# Side-chain chemistry at the helical face of a PRD domain

A helical surface that mixes leucines and aromatic rings with charged side chains sets a binder a double problem. The binder must cover nonpolar patches while finding partners for the polar groups it shields from water. The target here, a PRD domain-containing protein from Bacillaceae, presents such a surface to an 84-residue minibinder.

Target sequence: MDASLKERIDLLHNTNQINDDIFHRLPDIFEKVEKFLDVKLTEENAGSFASHISVALQRISEKKAVTEIAAELETVIEKNPDFYQYAKQLLSENSGDVDINAEAAFITLYFCLLTGRENE

Starting binder: SRLRREALRKFEELVDKVGGDDEDLKKRAKKVAKRIEKANDRALLYILLVLHAMERYIERNPENAKIQMRLVLKDIENVIRRFQ

This is the structural model for those sequences.
């Protein structure tokens, strides 16, 4: 894990924004994302992604996942079904019966940012 | 453009909500706002993504909002630089 990303994740943990279980699972989650997208996650390209997915996992663990898919995201998931399906798979590993579809839609757009894939 | 107007509106809303009397944060936010004004539509889409993420953070943990806003300012600058 990139050292500056680790510092960001340490800050989220130390300020109680994510629990211990999520904190300890994030390195593996980031490695899976790197392998799936064929990118390296750094502070420069992935700072917002790292913060977002960490807190999204915390929302899911609290059964407080966002449930509304913004209109702008409907086109993104339609054009990127591979990213959307992987985002859902990634978020569902400890979600129980929580609806993670809206959270996965946001992650799909982050995957577009990380890879530079066009959203049009 | 609609994206630019929305991004600036949301950015200024969140900075006002978070900034209080923190003059360093407000100074940095003014510089970032000028960069948003010049950003292209591709960067603006991702800036909105970052801002919506920040809005969700403020709702959950307002006591850490200033720390998070400093990270968000850096994240927005990185998005703009990537898509120039």
């Amino acid at each position: 894990m990139d050292a500056s990303l680790k510092e960001r994740i340490d800050l989220l943990h130390n300020t109680n924004q994510i629990n211990d279980d999520i904190f300890h699972r994030l390195p593996d989650i980031f490695e899976k994302v790197e392998k799936f997208l064929d990118v390296k996650l750094t502070e420069e390209n992935a700072g917002s992604f790292a913060s977002h997915i960490s807190v999204a996992l915390q929302r899911i663990s609290e059964k407080k996942a966002v449930t509304e898919i913004a209109a702008e995201l409907e086109t993104v998931i339609e054009k990127n079904p591979d990213f959307y399906q992987y985002a859902k798979q990634l978020l569902s590993e400890n979600s129980g019966d929580v609806d993670i579809n809206a959270e996965a839609a946001f992650i799909t757009l982050y995957f577009c940012l990380l890879t530079g894939r066009e959203n049009e | 453009s609609r994206l630019r107007r929305e991004a600036l509106r949301k950015f200024e809303e969140l900075v006002d909500k978070v900034g209080g009397d923190d003059e360093d944060l407000k100074k940095r936010a003014k510089k970032v706002a000028k960069r948003i004004e010049k950003a292209n539509d591709r960067a603006l889409l991702y800036i909105l993504l970052v801002l919506h993420a920040m809005e969700r953070y403020i709702e959950r943990n307002p006591e850490n909002a200033k720390i998070q806003m400093r990270l968000v300012l850096k994240d927005i600058e990185n998005v703009i630089r990537r898509f120039q």

All structures and outcomes here come from computer prediction, not from laboratory measurement. Each candidate carries one or more mutations in the binder and is compared with the template, the best design up to that point.

## The core of helix 3

The first mutation is A53D, replacing an alanine that rests against target H52. Predicted affinity rises, and this candidate becomes the template. The aspartate hydrogen-bonds to target H52 and Y110 and lies against both. These bonds probably pay for placing a carboxylate in the interface, and outweigh the loss of loop contacts with target T15 and Q17.

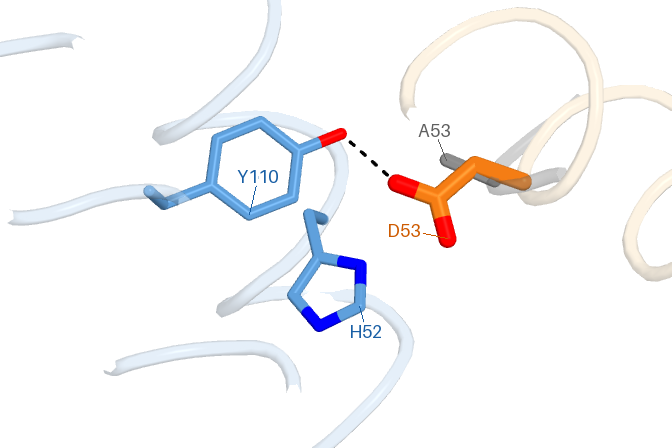
A53D beside target H52 and Y110, with the old side chain in gray, the new one in orange and target residues in blue. Throughout, dashed lines are the polar contacts of just the one model drawn; only those that persist from model to model count as bonds in the text.

Y46A removes a ring that lies across target L109, C112 and L113 and hydrogen-bonds to N119 and the L113 backbone. The candidate is predicted to bind much worse. Alanine only grazes target L109 and Y110, and the binder shifts, plausibly because it has lost both nonpolar cover and polar anchoring.

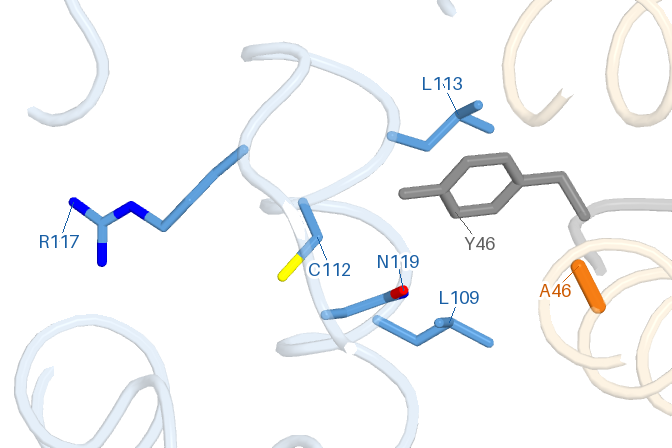
Y46A with target L109, C112, L113, R117 and N119.

## Polar and aromatic contacts on helices 3 and 4

Binder D75 forms a salt bridge with target R8, sits against G47 and S48 near the acidic E43, and hydrogen-bonds to the S48 backbone. With D75N, predicted affinity falls steeply. Asparagine keeps the backbone bond but offers target R8 only a neutral hydrogen bond, suggesting that the charge matters.

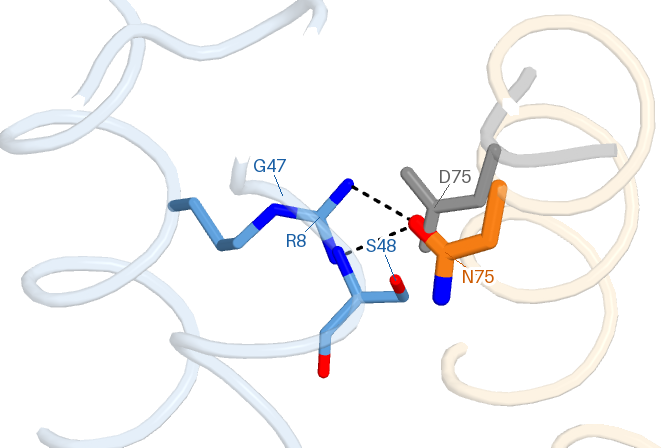
D75N with target R8, G47 and S48.

D75E instead lengthens the side chain that links target R8 and S48. This too is predicted to bind much worse. The salt bridge survives, but the S48 backbone bond and the G47 contact do not. The site appears to need both the charge and the short reach of aspartate.

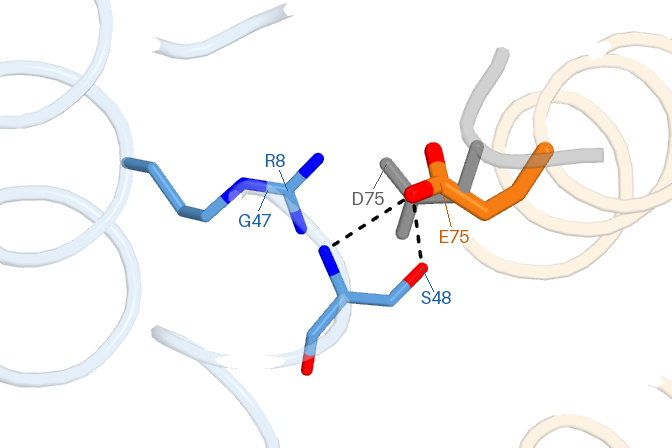
D75E with target R8, G47 and S48.

Y46F deletes only the hydroxyl from the tyrosine bonded to target N119 and the L113 backbone. Predicted affinity falls sharply. The ring still meets target L109 and L113, and now Y110, but its hydrogen bonds are gone and the binder moves. Together with Y46A, this suggests that the hydroxyl helps to position the ring.

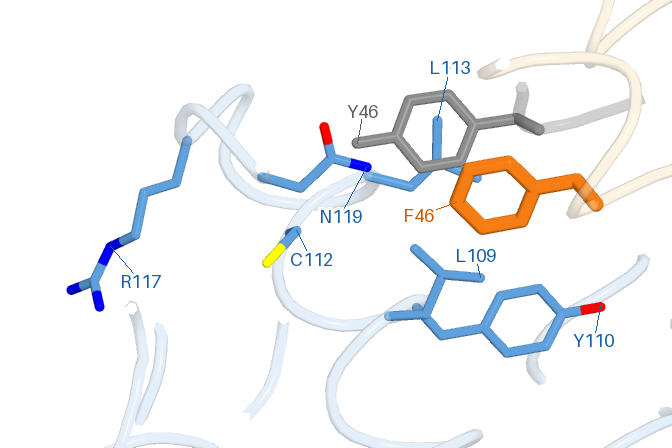
Y46F with target L109, Y110, C112, L113, R117 and N119.

F83N replaces a phenylalanine that leans on target L113. The result is a large fall in predicted affinity. Asparagine hardly reaches the leucine, and a small polar amide is probably poor cover for it.

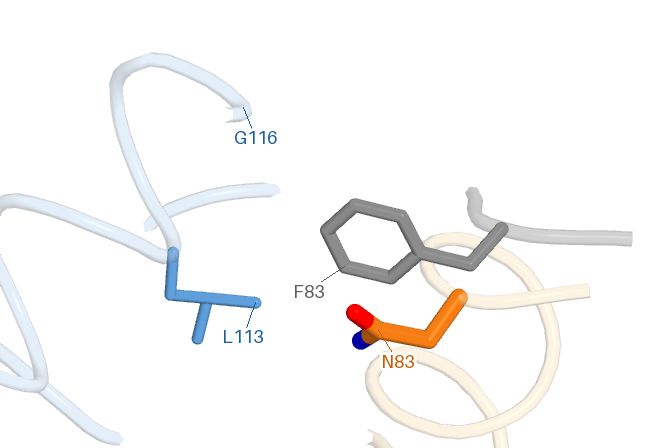
F83N with target L113 and G116.

N78V puts a branched hydrocarbon where asparagine contacts target E44. The candidate is predicted to bind worse. Valine makes only faint contact with E44, and the binder changes position. A side chain with no polar group likely has little to offer this acidic edge.

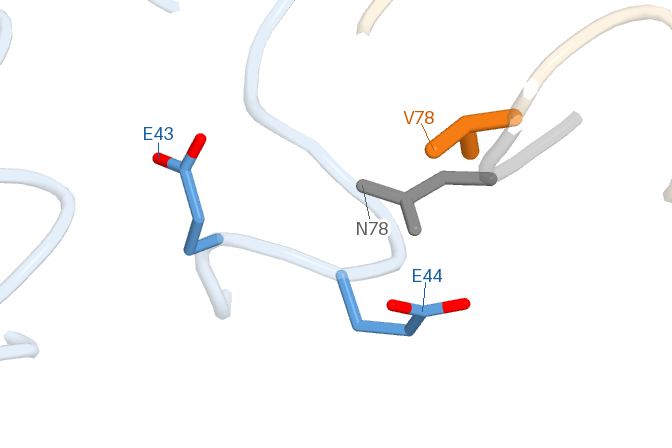
N78V with target E43 and E44.

## The flanks of helix 3

R56L/R60E changes two arginines: R56 touches target R59 and V66, while R60 pairs with target E62. Predicted affinity is essentially unchanged, and the template stays. L56 meets target V66 and F106, whereas E60 finds no lasting partner. New nonpolar contact may offset the lost salt bridge, but the effects cannot be separated.

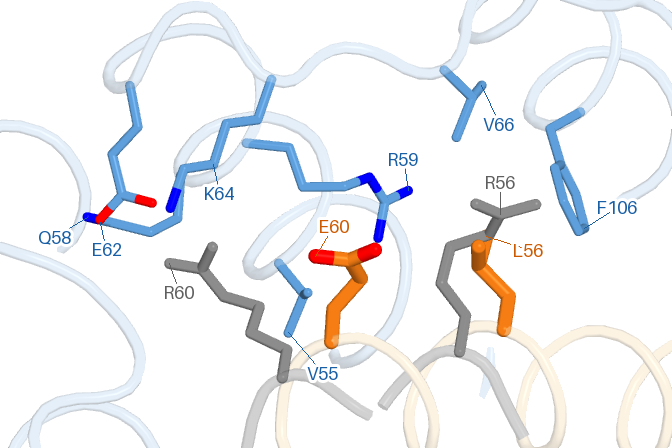
R56L/R60E with target V55, Q58, R59, E62, K64, V66 and F106.

In R42M/N78V, the mutation beside target E44 is combined with removal of an arginine that bonds to target E118 and the G116 backbone. Predicted affinity falls a long way. The binder shifts, M42 settles against target V76 and L109, and V78 again scarcely meets E44. Since N78V alone costs less, the methionine probably adds to the penalty in this setting.

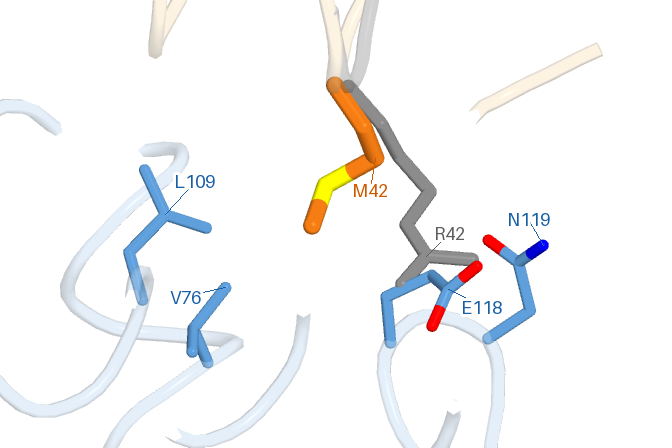
R42M with target V76, L109, E118 and N119, the old binder laid onto the new pose.

L49E/R60L replaces a leucine lying against target L109 and Y110, along with the arginine paired with target E62. This candidate is predicted to bind far worse. In a shifted pose, E49 touches target F106 and L60 touches Q17. An unpaired charge among nonpolar residues is a plausible cause, although the lost salt bridge may contribute.

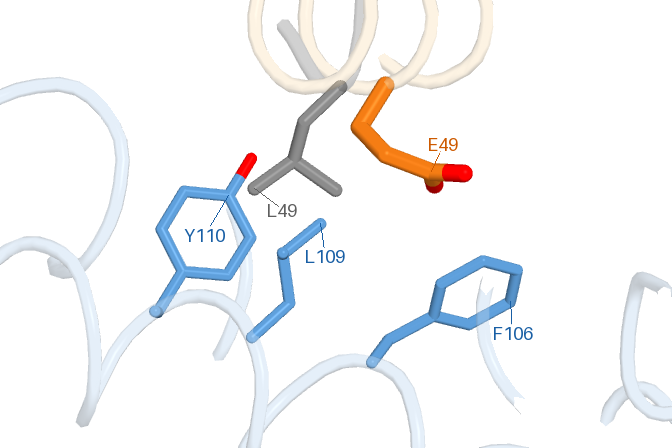
L49E with target F106, L109 and Y110.

## Helix 4 beside target R8, E43 and E44

N78W introduces a large ring in place of the asparagine next to target E44. Predicted affinity falls markedly. Tryptophan hydrogen-bonds to the target's E44 backbone and touches E44, N45 and L113, but the binder is displaced. Its added contacts do not explain the outcome; the rigid bulk may be hard to accommodate.

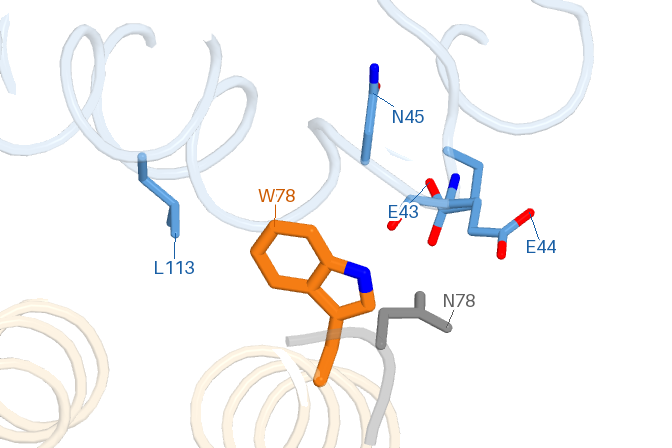
N78W with target E43, E44, N45 and L113.

K74E reverses the charge of a lysine that forms a salt bridge with target E43 and lies near R8. The candidate is predicted to bind substantially worse. Glutamate holds no consistent target contact, even with R8 nearby. The likely cost is the lost salt bridge, perhaps compounded by repulsion from E43.

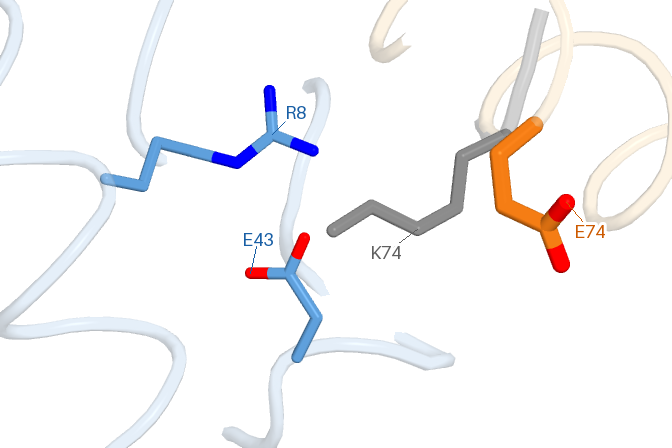
K74E with target R8 and E43.

L71M exchanges the leucine against target R8 for a longer, unbranched side chain. Predicted affinity falls considerably. Methionine keeps that contact and also reaches target L11, but binder D75 loses its hold on G47 and the S48 backbone. Disturbing the neighbouring aspartate may cost more than the new contact returns.

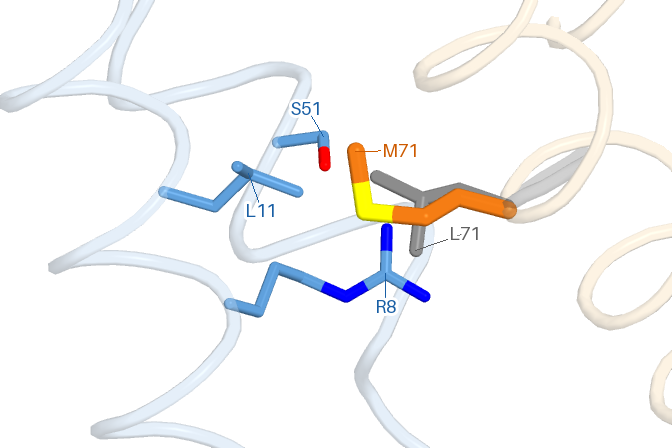
L71M with target R8, L11 and S51.

## The centre of the site and its rim

L49Q places a neutral amide at the leucine that contacts target L109 and Y110. The candidate is predicted to bind much worse. Glutamine lies against target H52 and F106 in an altered pose, and binder D53 loses its bond to Y110. Read alongside L49E/R60L, this suggests that long polar side chains suit the position poorly, charged or not.

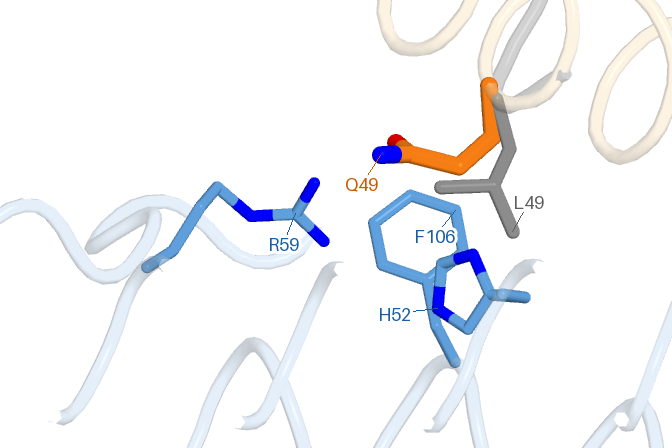
L49Q with target H52, R59 and F106, the old binder laid onto the new pose.

D75Y substitutes an aromatic ring for the aspartate held between target R8, G47 and S48. Predicted affinity falls drastically, and the complex cannot be modelled with confidence. No new contacts can be assigned, but losing both charge and compactness is consistent with the other mutations at this position.

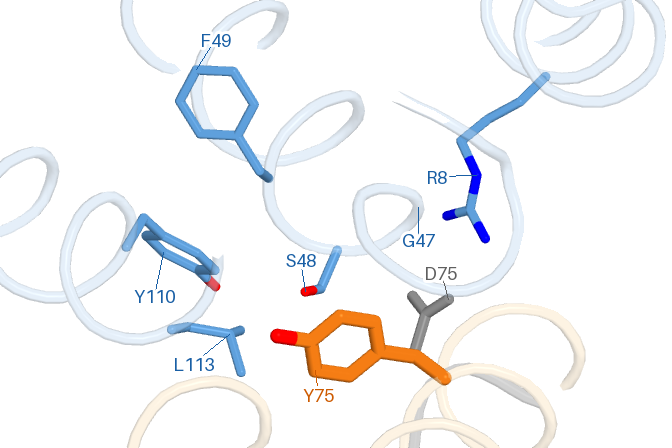
D75Y laid onto the template's pose, with target R8, G47, S48, F49, Y110 and L113.

R56F replaces the arginine that touches target R59 and V66. The candidate is predicted to bind better and becomes the template, carrying A53D with it. The ring lies along target V55, Q58 and R59, probably covering their hydrocarbon portions while removing a positive charge from beside R59. The binder also shifts, with its R2 and L3 reaching target E72. Similar shifts accompany several weaker candidates, so movement alone does not indicate the outcome.

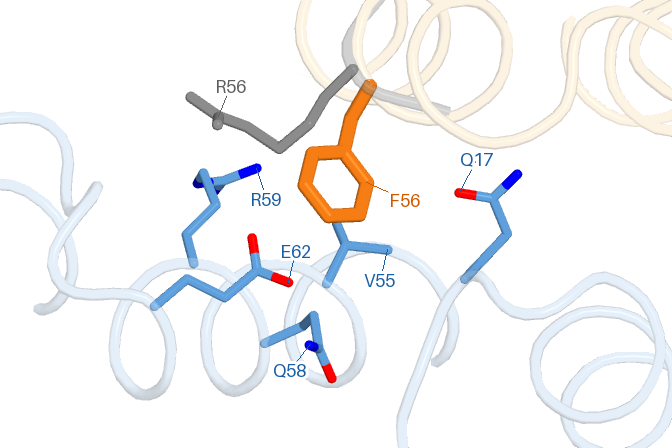
R56F with target Q17, V55, Q58, R59 and E62, the old binder laid onto the new pose.

R42I/R60K acts on this new pose, in which R42 contacts target L109 and E118, while R60 bonds to target E62 and the N16 backbone and touches Q17 and Q58. Predicted affinity holds about level, so neither mutation is kept. I42 still touches target E118, and K60 retains Q17 and the E62 salt bridge. Binder R82 gains a salt bridge with E118, which may compensate for the lost hydrogen bonds.

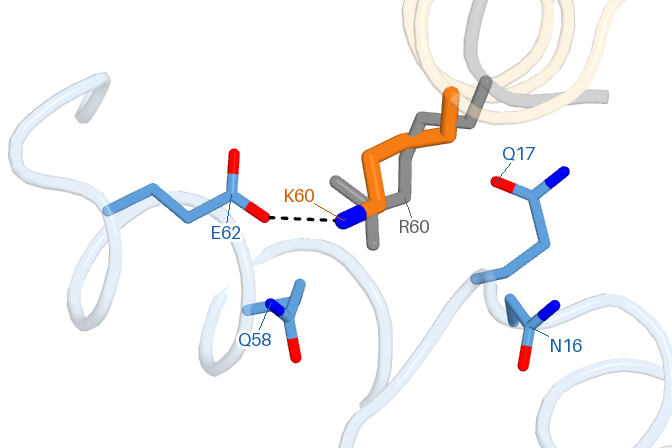
R60K with target N16, Q17, Q58 and E62.

L49A/N78R shortens a leucine that now lies against target H52, F106 and Y110, and replaces an asparagine that no longer has a regular partner. Predicted affinity rises, and both mutations enter the template. A49 still touches target F106 and Y110, and its backbone hydrogen-bonds to target H52. R78, though near target R8, forms a salt bridge with E43 and bonds to its backbone. Alanine may allow a closer fit, while arginine complements the acidic edge as valine and tryptophan cannot. Neither is tested alone, so the gain belongs to the pair.

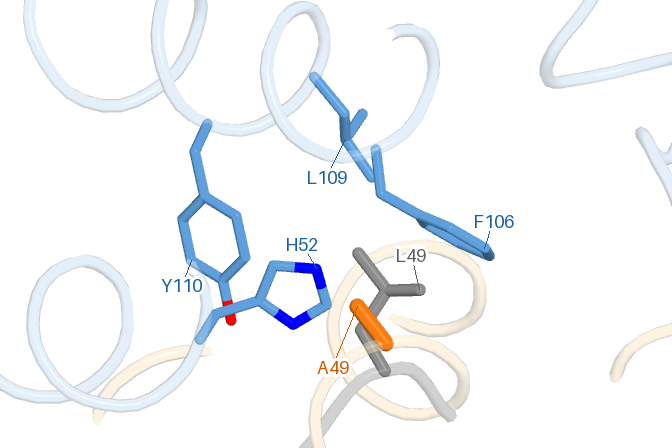
L49A with target H52, F106, L109 and Y110.

## What the target asks of a binder

The best design carries A53D/R56F/L49A/N78R. It is predicted to bind far better than the starting binder, and its interface is modelled with confidence.

Final binder: SRLRREALRKFEELVDKVGGDDEDLKKRAKKVAKRIEKANDRALLYILAVLHDMEFYIERNPENAKIQMRLVLKDIERVIRRFQ

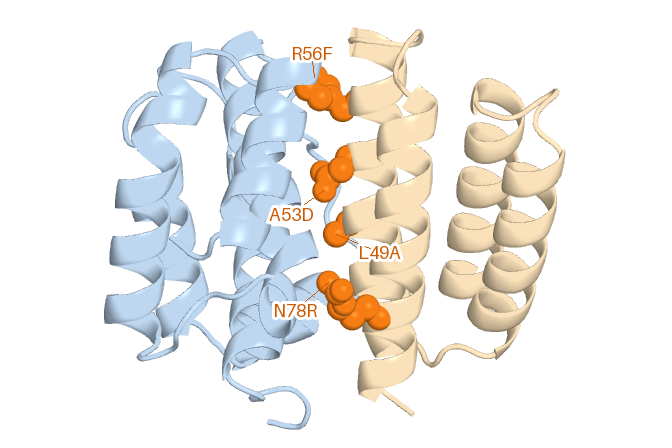
The final complex, with the target in pale blue, the binder in pale orange and side chains that differ from the start as orange spheres.

On helix 3, the predictions favor tyrosine at position 46, with both ring and hydroxyl, against target L109 and L113. They favor a nonpolar residue at 49, aspartate at 53 beside target H52, and phenylalanine at 56 along target V55, Q58 and R59. Positions 42 and 60 accept some substitutions, though the evidence comes only from paired mutations.

On helix 4, they favor aspartate at 75 for target R8 and S48, supported by leucine at 71, with phenylalanine at 83 covering target L113. Positive charge suits the edge at target E43: lysine at 74 and, in combination with A49, arginine at 78.

The predictions disfavor long polar side chains at 49, a small polar one at 83, an acid at 74, and valine or tryptophan at 78. Even conservative mutations at 46, 71 and 75 carry large predicted costs, so these positions appear to need a precise match of shape and chemistry.